# Substitutions in a minibinder against oxidase ustYa

A phenylalanine on one helix of the target, the fungal oxidase ustYa, marked this site, offering an aromatic surface to both main helices of a 63-residue minibinder. All structures and outcomes described here came from model predictions, and none from experiment.

Target sequence: MSRVFEYDESYGDPWNKSNAIWRSLIPRHGGFFNHPTIAPDRSVFSVFHQLHCLDGMRRGYWAFYNAMNEQVVLEEENMQPLLTPMHFKHCVDYLRQGLMCRPDLTLEILNPAGMGVEGFGTEHTCKNWGELTTFVKAWETWGRD

Starting binder: SEKTKEELKQALIKLLLEDFPMSPEERAEFEEAVEEMVEREFNGELDDDDDDDDEDEEEEERL

Computed backbone of the complex, before any changes:
């Protein structure tokens, strides 16, 4: 389907404001499902893992930004798993590979007045997110009826 | 709406067959499962479960 990327600042906001919005992107069981044909073992589509990684990096940024402003030391042994350096490295590499594996070849036109590209306002060809989440929700509890 | 059911069925088949090559037998089973899923969705049989837990997402992120 065609979709124009439009900036939505709420996805970049601090913890308290955007956590609920990010949770709404992923089905309630984390995107895990079983399916007799395509996922006989409990599985998750890679894109939900990617979104979880990106959300974790957003949360980590704001945690360290706030700690800097409050002059609080965050100790690694007390960090939530998603905030640890090990998880951050995992997420960076996983997202890098995901972007390279299925590259978005949409052309973004150089901004004639400035350096770089706007990005937002460009039309992309996308899978339908609603159809994908409808499928996953229907199979989250397969075999429990 | 039966038009909406058929549209959803075809959309789901297209969505997944592009990325999941199947034998003819697997494809037939998949398409039947899609039809059953669509019927349940329109009958409201796929309502919320009480199994949701935020911790499931973090278990998936373990190295």
């Amino acid at each position: 389907m065609s979709r124009v990327f439009e900036y939505d600042e709420s996805y970049g906001d601090p913890w308290n404001k955007s956590n609920a919005i990010w949770r709404s992107l992923i089905p309630r069981h984390g995107g895990f499902f079983n399916h007799p044909t395509i996922a006989p073992d409990r599985s998750v589509f890679s894109v939900f893992h990617q979104l979880h990684c990106l959300d974790g990096m957003r949360r980590g940024y704001w945690a360290f930004y706030n700690a800097m402003n409050e002059q609080v030391v965050l100790e690694e042994e007390n960090m939530q798993p998603l905030l640890t350096p090990m998880h951050f490295k995992h997420c960076v590499d996983y997202l890098r590979q995901g972007l390279m594996c299925r590259p978005d070849l949409t052309l973004e036109i150089l901004n004639p007045a400035g350096m770089g590209v706007e990005g937002f306002g460009t039309e992309h060809t996308c899978k339908n997110w609603g159809e994908l989440t409808t499928f996953v929700k229907a199979w989250e509890t397969w075999g429990r009826d | 709406s039966e038009k909406t059911k058929e549209e959803l069925k075809q959309a789901l088949i297209k969505l997944l067959l592009e990325d999941f090559p199947m034998s003819p037998e697997e494809r037939a089973e998949f398409e039947e499962a899609v039809e059953e899923m669509v019927e349940r969705e329109f009958n409201g049989e796929l309502d919320d479960d009480d199994d949701d837990d935020d911790e499931d997402e973090e278990e998936e992120e373990r190295l």

That residue, the target's Phe135, met the binder's Leu16 from helix 1 and Phe30 and Met37 from helix 2. Nearby, the binder's Glu18 and Asp19 formed salt bridges with the target's Lys127, and Asp19 also reached Arg102. An acidic tail, including a third helix, followed helix 2. Each variant was built on the baseline, the best design up to that point, and compared with it. All substitutions were in the binder.

## L15Y and E29L

Here L15Y and E29L lowered predicted binding, and the baseline stood. Leu15, in helix 1, had rested against the target's Lys127, Glu131 and Leu132, while Glu29, in helix 2, only grazed the target's Thr37. The variant could not be placed on the target with confidence. Tyrosine's rigid ring may have fitted poorly where leucine sat, though the two substitutions were not separated.

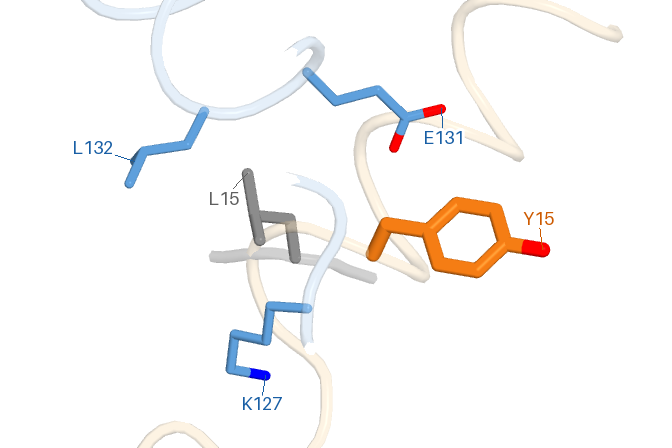
L15Y beside the target's Lys127, Glu131 and Leu132, with the old side chain gray, the new one orange and target residues blue. Here and below, any dashes link polar atoms that lie close in one sampled model; the text goes by what most predictions agree on, which may be fewer bonds.

## L16I

For L16I, the predicted outcome was a gain of affinity. Leu16, in helix 1, had contacted the target's Phe135; isoleucine kept that contact and also reached the target's Ile38. The two side chains are equally large, but isoleucine branches closer to the backbone, a shape that probably suited the space between these hydrophobic residues. This variant became the baseline.

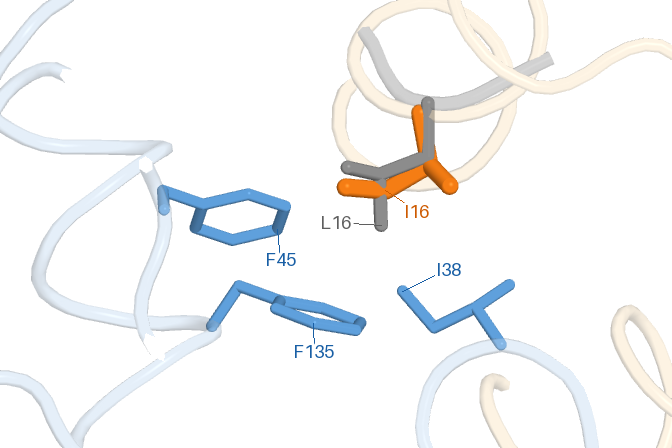
L16I with the target's Ile38, Phe45 and Phe135.

## L12Q and D51E

L12Q and D51E yielded a much looser predicted binder and were discarded. Leu12, in helix 1, had leaned on the target's Glu131, whereas Asp51, in the loop after helix 2, merely brushed the target's Arg28. No reliable binding geometry emerged. Putting a polar amide on the hydrophobic face of helix 1 seemed the likelier cause, but D51E could not be excluded.

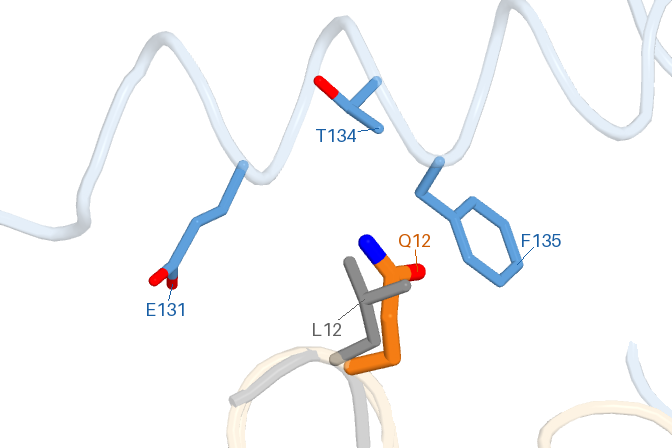
L12Q near the target's Glu131, Thr134 and Phe135.

## L15F and D52Y

L15F with D52Y likely made the binder far looser, so neither was kept. Leu15 had sat against the target's Lys127, Glu131 and Leu132, and loop residue Asp52 had held the target's Arg28 through a salt bridge and a backbone hydrogen bond. The variant's placement was uncertain. A ring at position 15 may again have been too bulky, and tyrosine could not replace the charge of Asp52; either might explain the loss.

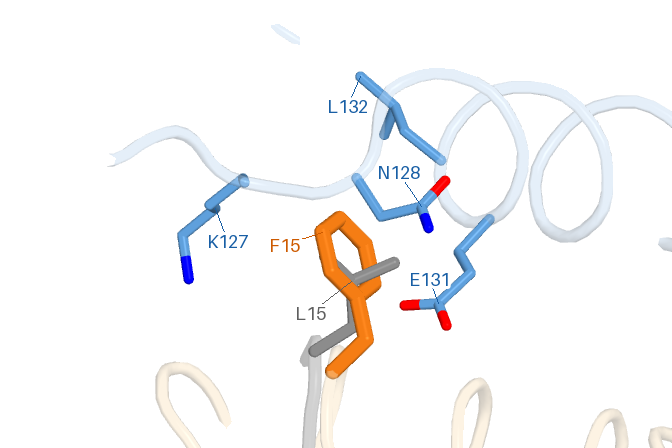
L15F among the target's Lys127, Asn128, Glu131 and Leu132.

## M22Y and D51E

Here M22Y and D51E sharply lowered predicted binding, leaving the baseline unchanged. Met22, in the loop between helices 1 and 2, had lain on the target's Thr37, and Asp51 had only skimmed the target's Arg28. No trustworthy complex was obtained. Flexible methionine may have followed that surface better than tyrosine could, but D51E had now appeared in two large losses and remained a suspect.

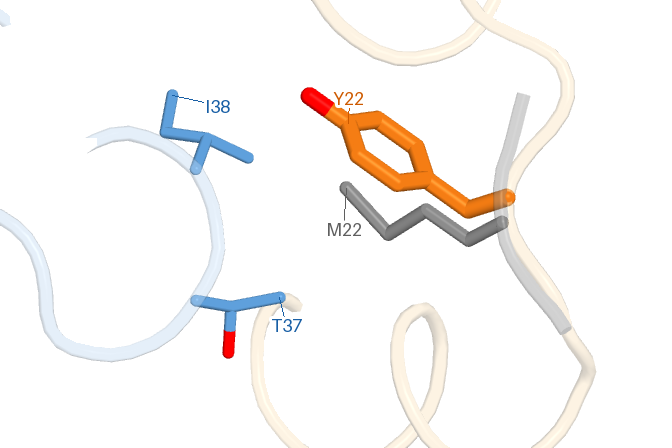
M22Y next to the target's Thr37 and Ile38.

## D50E and E58L

For D50E with E58L, the prediction was essentially no change in affinity, and the baseline was retained. Loop residue Asp50 had a marginal contact with the target's Arg28, which glutamate did not maintain. Position 58, in helix 3, had no lasting target contact as glutamate or leucine, so the added hydrophobic surface apparently found no partner.

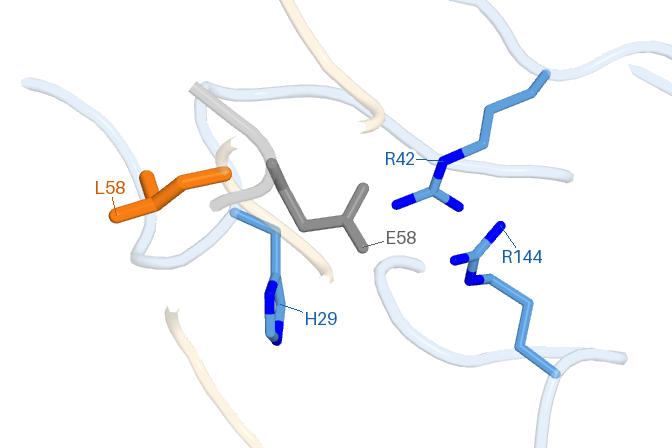
E58L with the target's His29, Arg42 and Arg144.

## E26W and R62Q

E26W and R62Q yielded a far looser binder in the model and were dropped. Glu26, in helix 2, had lightly touched the target's Thr37, and Arg62, near the C terminus, had rested on the target's Phe32. The variant had no dependable position on the target. Tryptophan may have crowded the Thr37 loop, or shorter, neutral glutamine may have served poorly against the Phe32 ring.

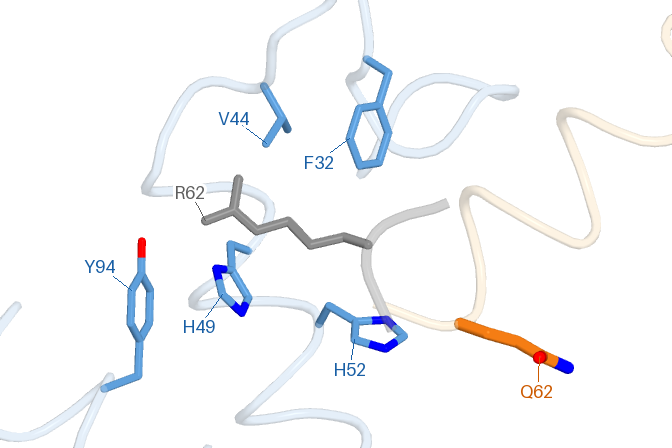
R62Q near the target's Phe32, His49 and His52, with the variant laid onto the earlier design's pose.

## E61K

E61K likely left the binder neither tighter nor looser, and it was not adopted. Glu61, in helix 3, had contacted the target's Phe32 and formed salt bridges with its Arg42 and Arg144. Lysine held no persistent contact. Since even a charge reversal was tolerated, those bridges probably contributed little.

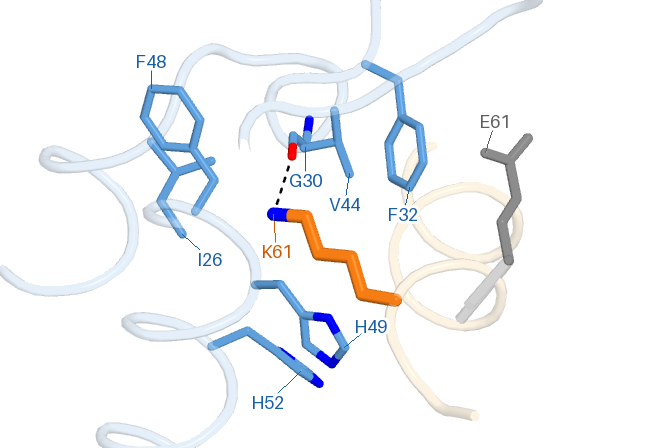
E61K with target residues including Phe32, Phe48 and His49, the old binder laid onto the new pose.

## E61S

Here E61S kept predicted binding steady, and the baseline kept Glu61. Small, neutral serine also gave up the contacts with the target's Phe32, Arg42 and Arg144. Together with the lysine result, this suggested that neither length nor charge mattered much at this position.

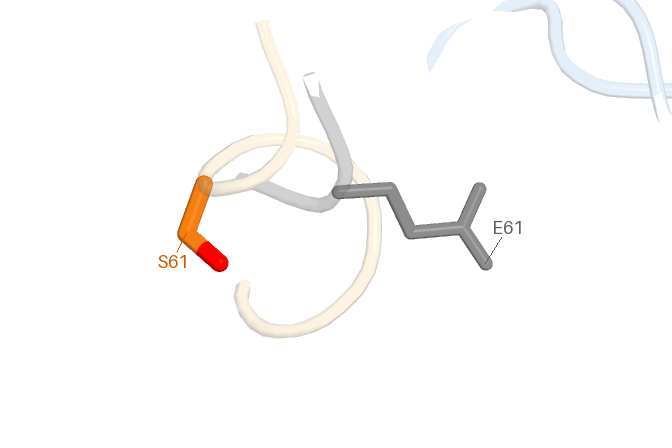
E61S with the old binder laid onto the new pose and no target residue close enough to be drawn.

## L17G and L63Q

For L17G with L63Q, the predicted outcome was a loss of affinity, so both were set aside. Position 17, in helix 1, had no regular target contact before or after. The terminal Leu63 had nestled against the target's His52, while glutamine only grazed His52 and His87. The binder shifted, and its Ile16 traded the target's Ile38 for Phe45. Glycine may have loosened helix 1, or the loss of terminal hydrophobic packing may have mattered.

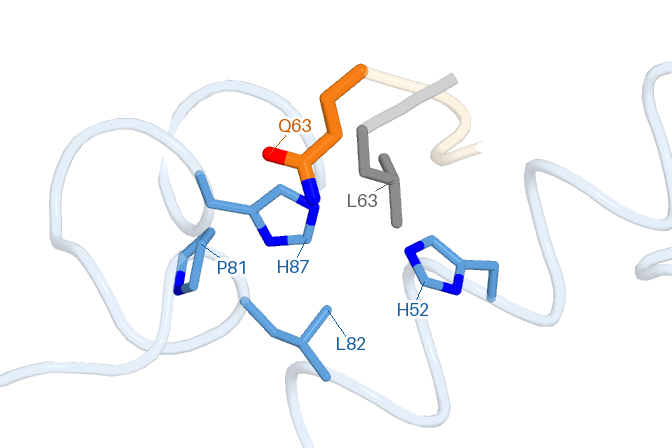
L63Q with the target's His52, Pro81, Leu82 and His87.

## D51Y and E58G

D51Y and E58G yielded a binder predicted to be equivalent to the baseline, which stayed in place. Tyrosine at loop position 51 brushed the target's Arg28 just as aspartate had, and position 58 remained without a stable contact. Tolerance of so different a side chain at 51 suggested, without proving it, that L12Q and M22Y had driven the earlier losses involving D51E.

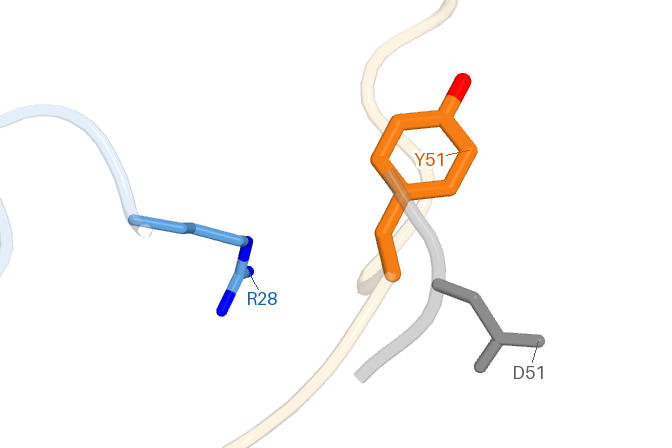
D51Y beside the target's Arg28.

## L15E and A33M

L15E with A33M likely made the binder much looser, and the variant was rejected. Leu15 had covered the target's Lys127, Glu131 and Leu132, and Ala33, in helix 2, had touched the target's Trp139. The model could not settle on a convincing complex. Glutamate at 15 would have removed hydrophobic packing and brought a like charge close to Glu131, a plausible cause, although this variant alone could not clear A33M.

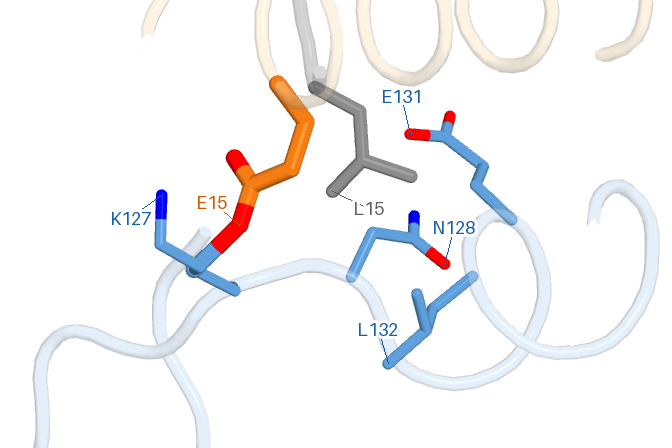
L15E among the target's Lys127, Asn128, Glu131 and Leu132.

## F30G

Here F30G greatly lowered predicted binding, and Phe30 was retained. Its ring had projected from helix 2 onto the target's His35, Thr37, Ile38 and Phe135, spanning a loop and a helix. With glycine, no credible docking remained. This single substitution marked Phe30 as important, probably for filling that hydrophobic space and perhaps also because glycine destabilizes helices.

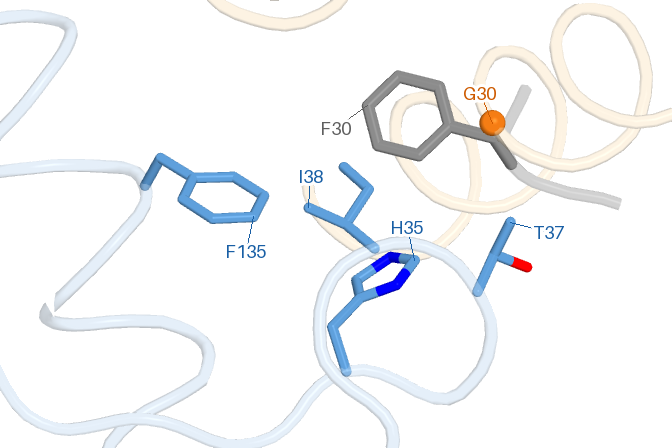
F30G with the target's His35, Thr37, Ile38 and Phe135.

## A33M and M37R

For A33M with M37R, both in helix 2, the predicted outcome was a large gain of affinity, and the variant became the baseline. Ala33 had touched only the target's Trp139; methionine kept that contact and extended to His35 and Pro36. Met37 had lain across the target's Thr134, Phe135, Ala138 and Trp139. Arginine instead ran along Ala138, Trp139 and Trp142, hydrogen-bonded to Thr141 and the Ala138 backbone, and formed a salt bridge with Asp145.

The binder also shifted: its Leu8 gained the target's Thr134, its Leu12 gained Phe135, and its Phe30 lost Thr37. Arginine's long stem and charged tip appeared well matched to tryptophans bordered by an aspartate, though this variant could not divide the credit. The result also pointed to L15E as the problem in the earlier pairing with A33M.

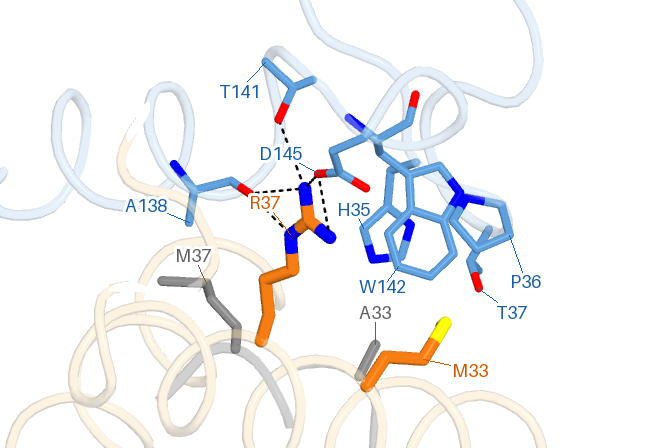
M37R and A33M with target residues including His35, Pro36, Ala138, Trp142 and Asp145.

## L46F and E59D

L46F and E59D yielded a looser predicted binder and were not carried forward. Position 46, in the loop after helix 2, contacted the target's Ala138 as either leucine or phenylalanine. Position 59, in helix 3, held no steady contact with either acid. The contacts did not explain the loss.

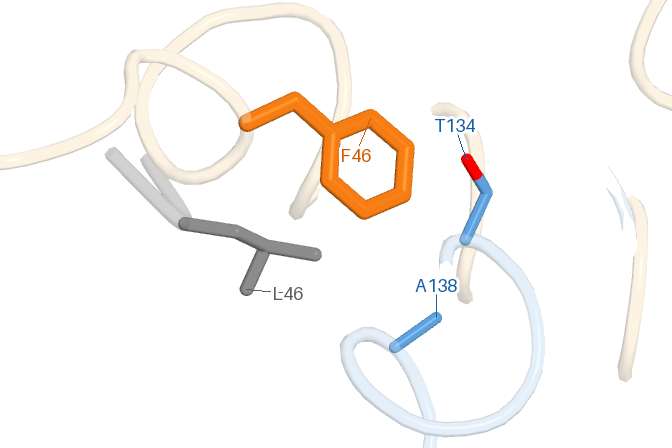
L46F near the target's Thr134 and Ala138, with the old binder laid onto the new pose.

## D56Q

D56Q likely made no difference to binding, and the baseline was unchanged. Neither aspartate nor glutamine at this helix 3 position engaged the target consistently, so removing the charge presumably cost nothing at the interface.

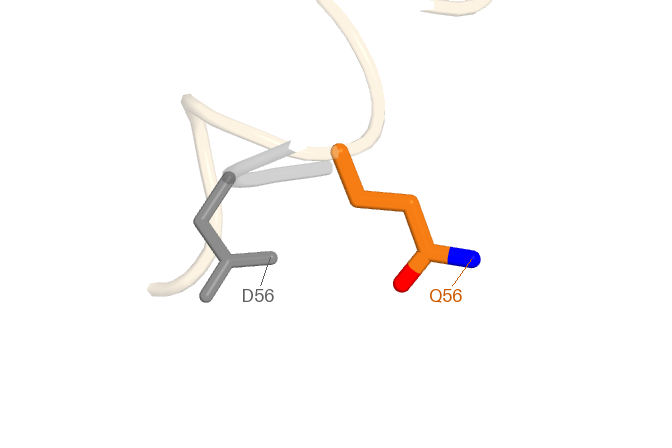
D56Q with the old binder laid onto the new pose and no target residue near enough to be drawn.

## E41M and D48E

Here E41M and D48E raised predicted binding, giving a new baseline. Glu41, in helix 2, had no sustained target contact, whereas methionine settled on the target's Thr134. Loop residue Asp48 had formed a salt bridge with the target's Arg28 but also sat near the like-charged Glu140; glutamate kept neither interaction. New hydrophobic packing, relief of repulsion or both may have outweighed the lost bridge.

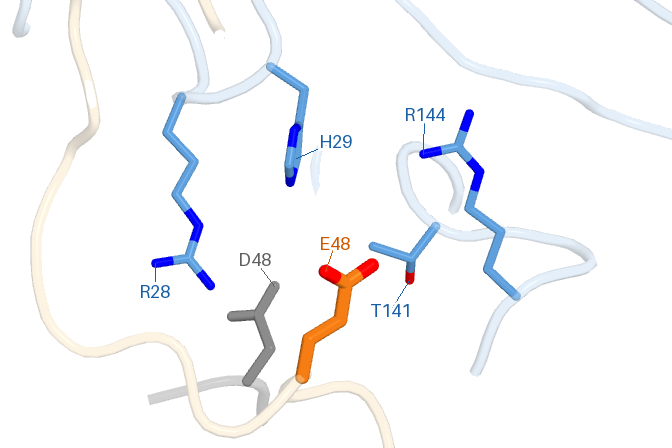
D48E with the target's Arg28, His29, Thr141 and Arg144.

## R37M

For R37M, the predicted outcome was a loss of affinity, and Arg37 stayed. Methionine returned to the target's Thr134 and Phe135 and still touched Ala138 and Trp139, but gave up Trp142, the hydrogen bond to the Ala138 backbone and the Asp145 salt bridge. The binder's Leu8 also lost Thr134, its Leu12 lost Phe135, and its Arg40 lost a salt bridge with Asp145. This reversion isolated a benefit of arginine, which seemed to support contacts well beyond its own.

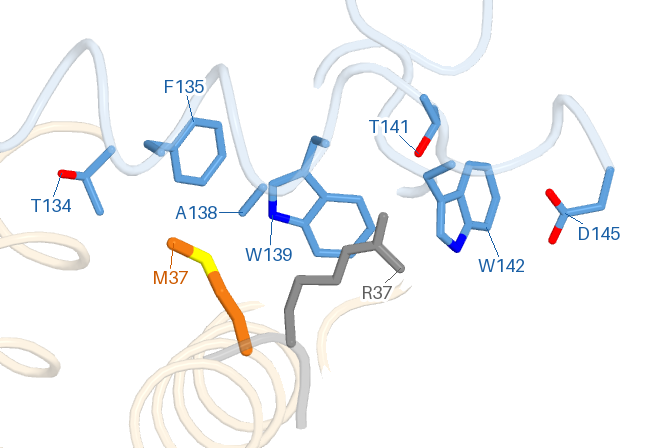
R37M with target residues including Thr134, Phe135, Trp139, Trp142 and Asp145.

## The resulting design

The best design carried L16I, A33M, M37R, E41M and D48E. It was predicted to bind far better than the starting binder, with a confidently modelled interface.

Final binder: SEKTKEELKQALIKLILEDFPMSPEERAEFEEMVEERVERMFNGELDEDDDDDDEDEEEEERL

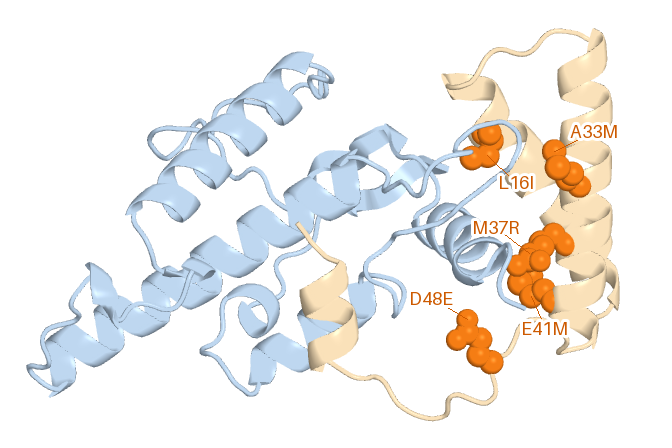
The whole final complex, with the target pale blue, the binder pale orange and side chains that differ from the start as orange spheres.

## What this target wants from a binder

The predictions favored a hydrophobic core around the target's Phe135 and Ile38, with isoleucine over leucine at binder position 16 and phenylalanine retained at 30. They also favored arginine over methionine at 37, lying along the target's Trp139 and Trp142 and reaching Asp145. Single substitutions supported these three choices. Methionines at 33, against the target's His35 and Pro36, and at 41, against Thr134, belonged to improved variants but were never tested alone; nor was Glu48.

Paired substitutions gave weaker support for keeping leucines at binder positions 12 and 15, over the target's Glu131, and methionine at 22, on Thr37. The binder's Glu18 and Asp19 kept their salt bridges to the target's Lys127 but were never varied.

The predictions argued against glycine at 30 and, less directly, against aromatic or acidic residues at 15, a polar residue at 12, and large rings at 22 or 26. Binder positions 50, 56, 58 and 61 tolerated the changes tried, as did 51 with tyrosine, and the tail's modelled contacts varied between designs. Variants altering 52, 59, 62 or 63 nevertheless lost ground, always with a second substitution, so the tail could not be assumed dispensable. The clearest predicted gains came from fitting helices 1 and 2 to the target's surface between Phe135 and Asp145 and to the neighboring loop at Ile38.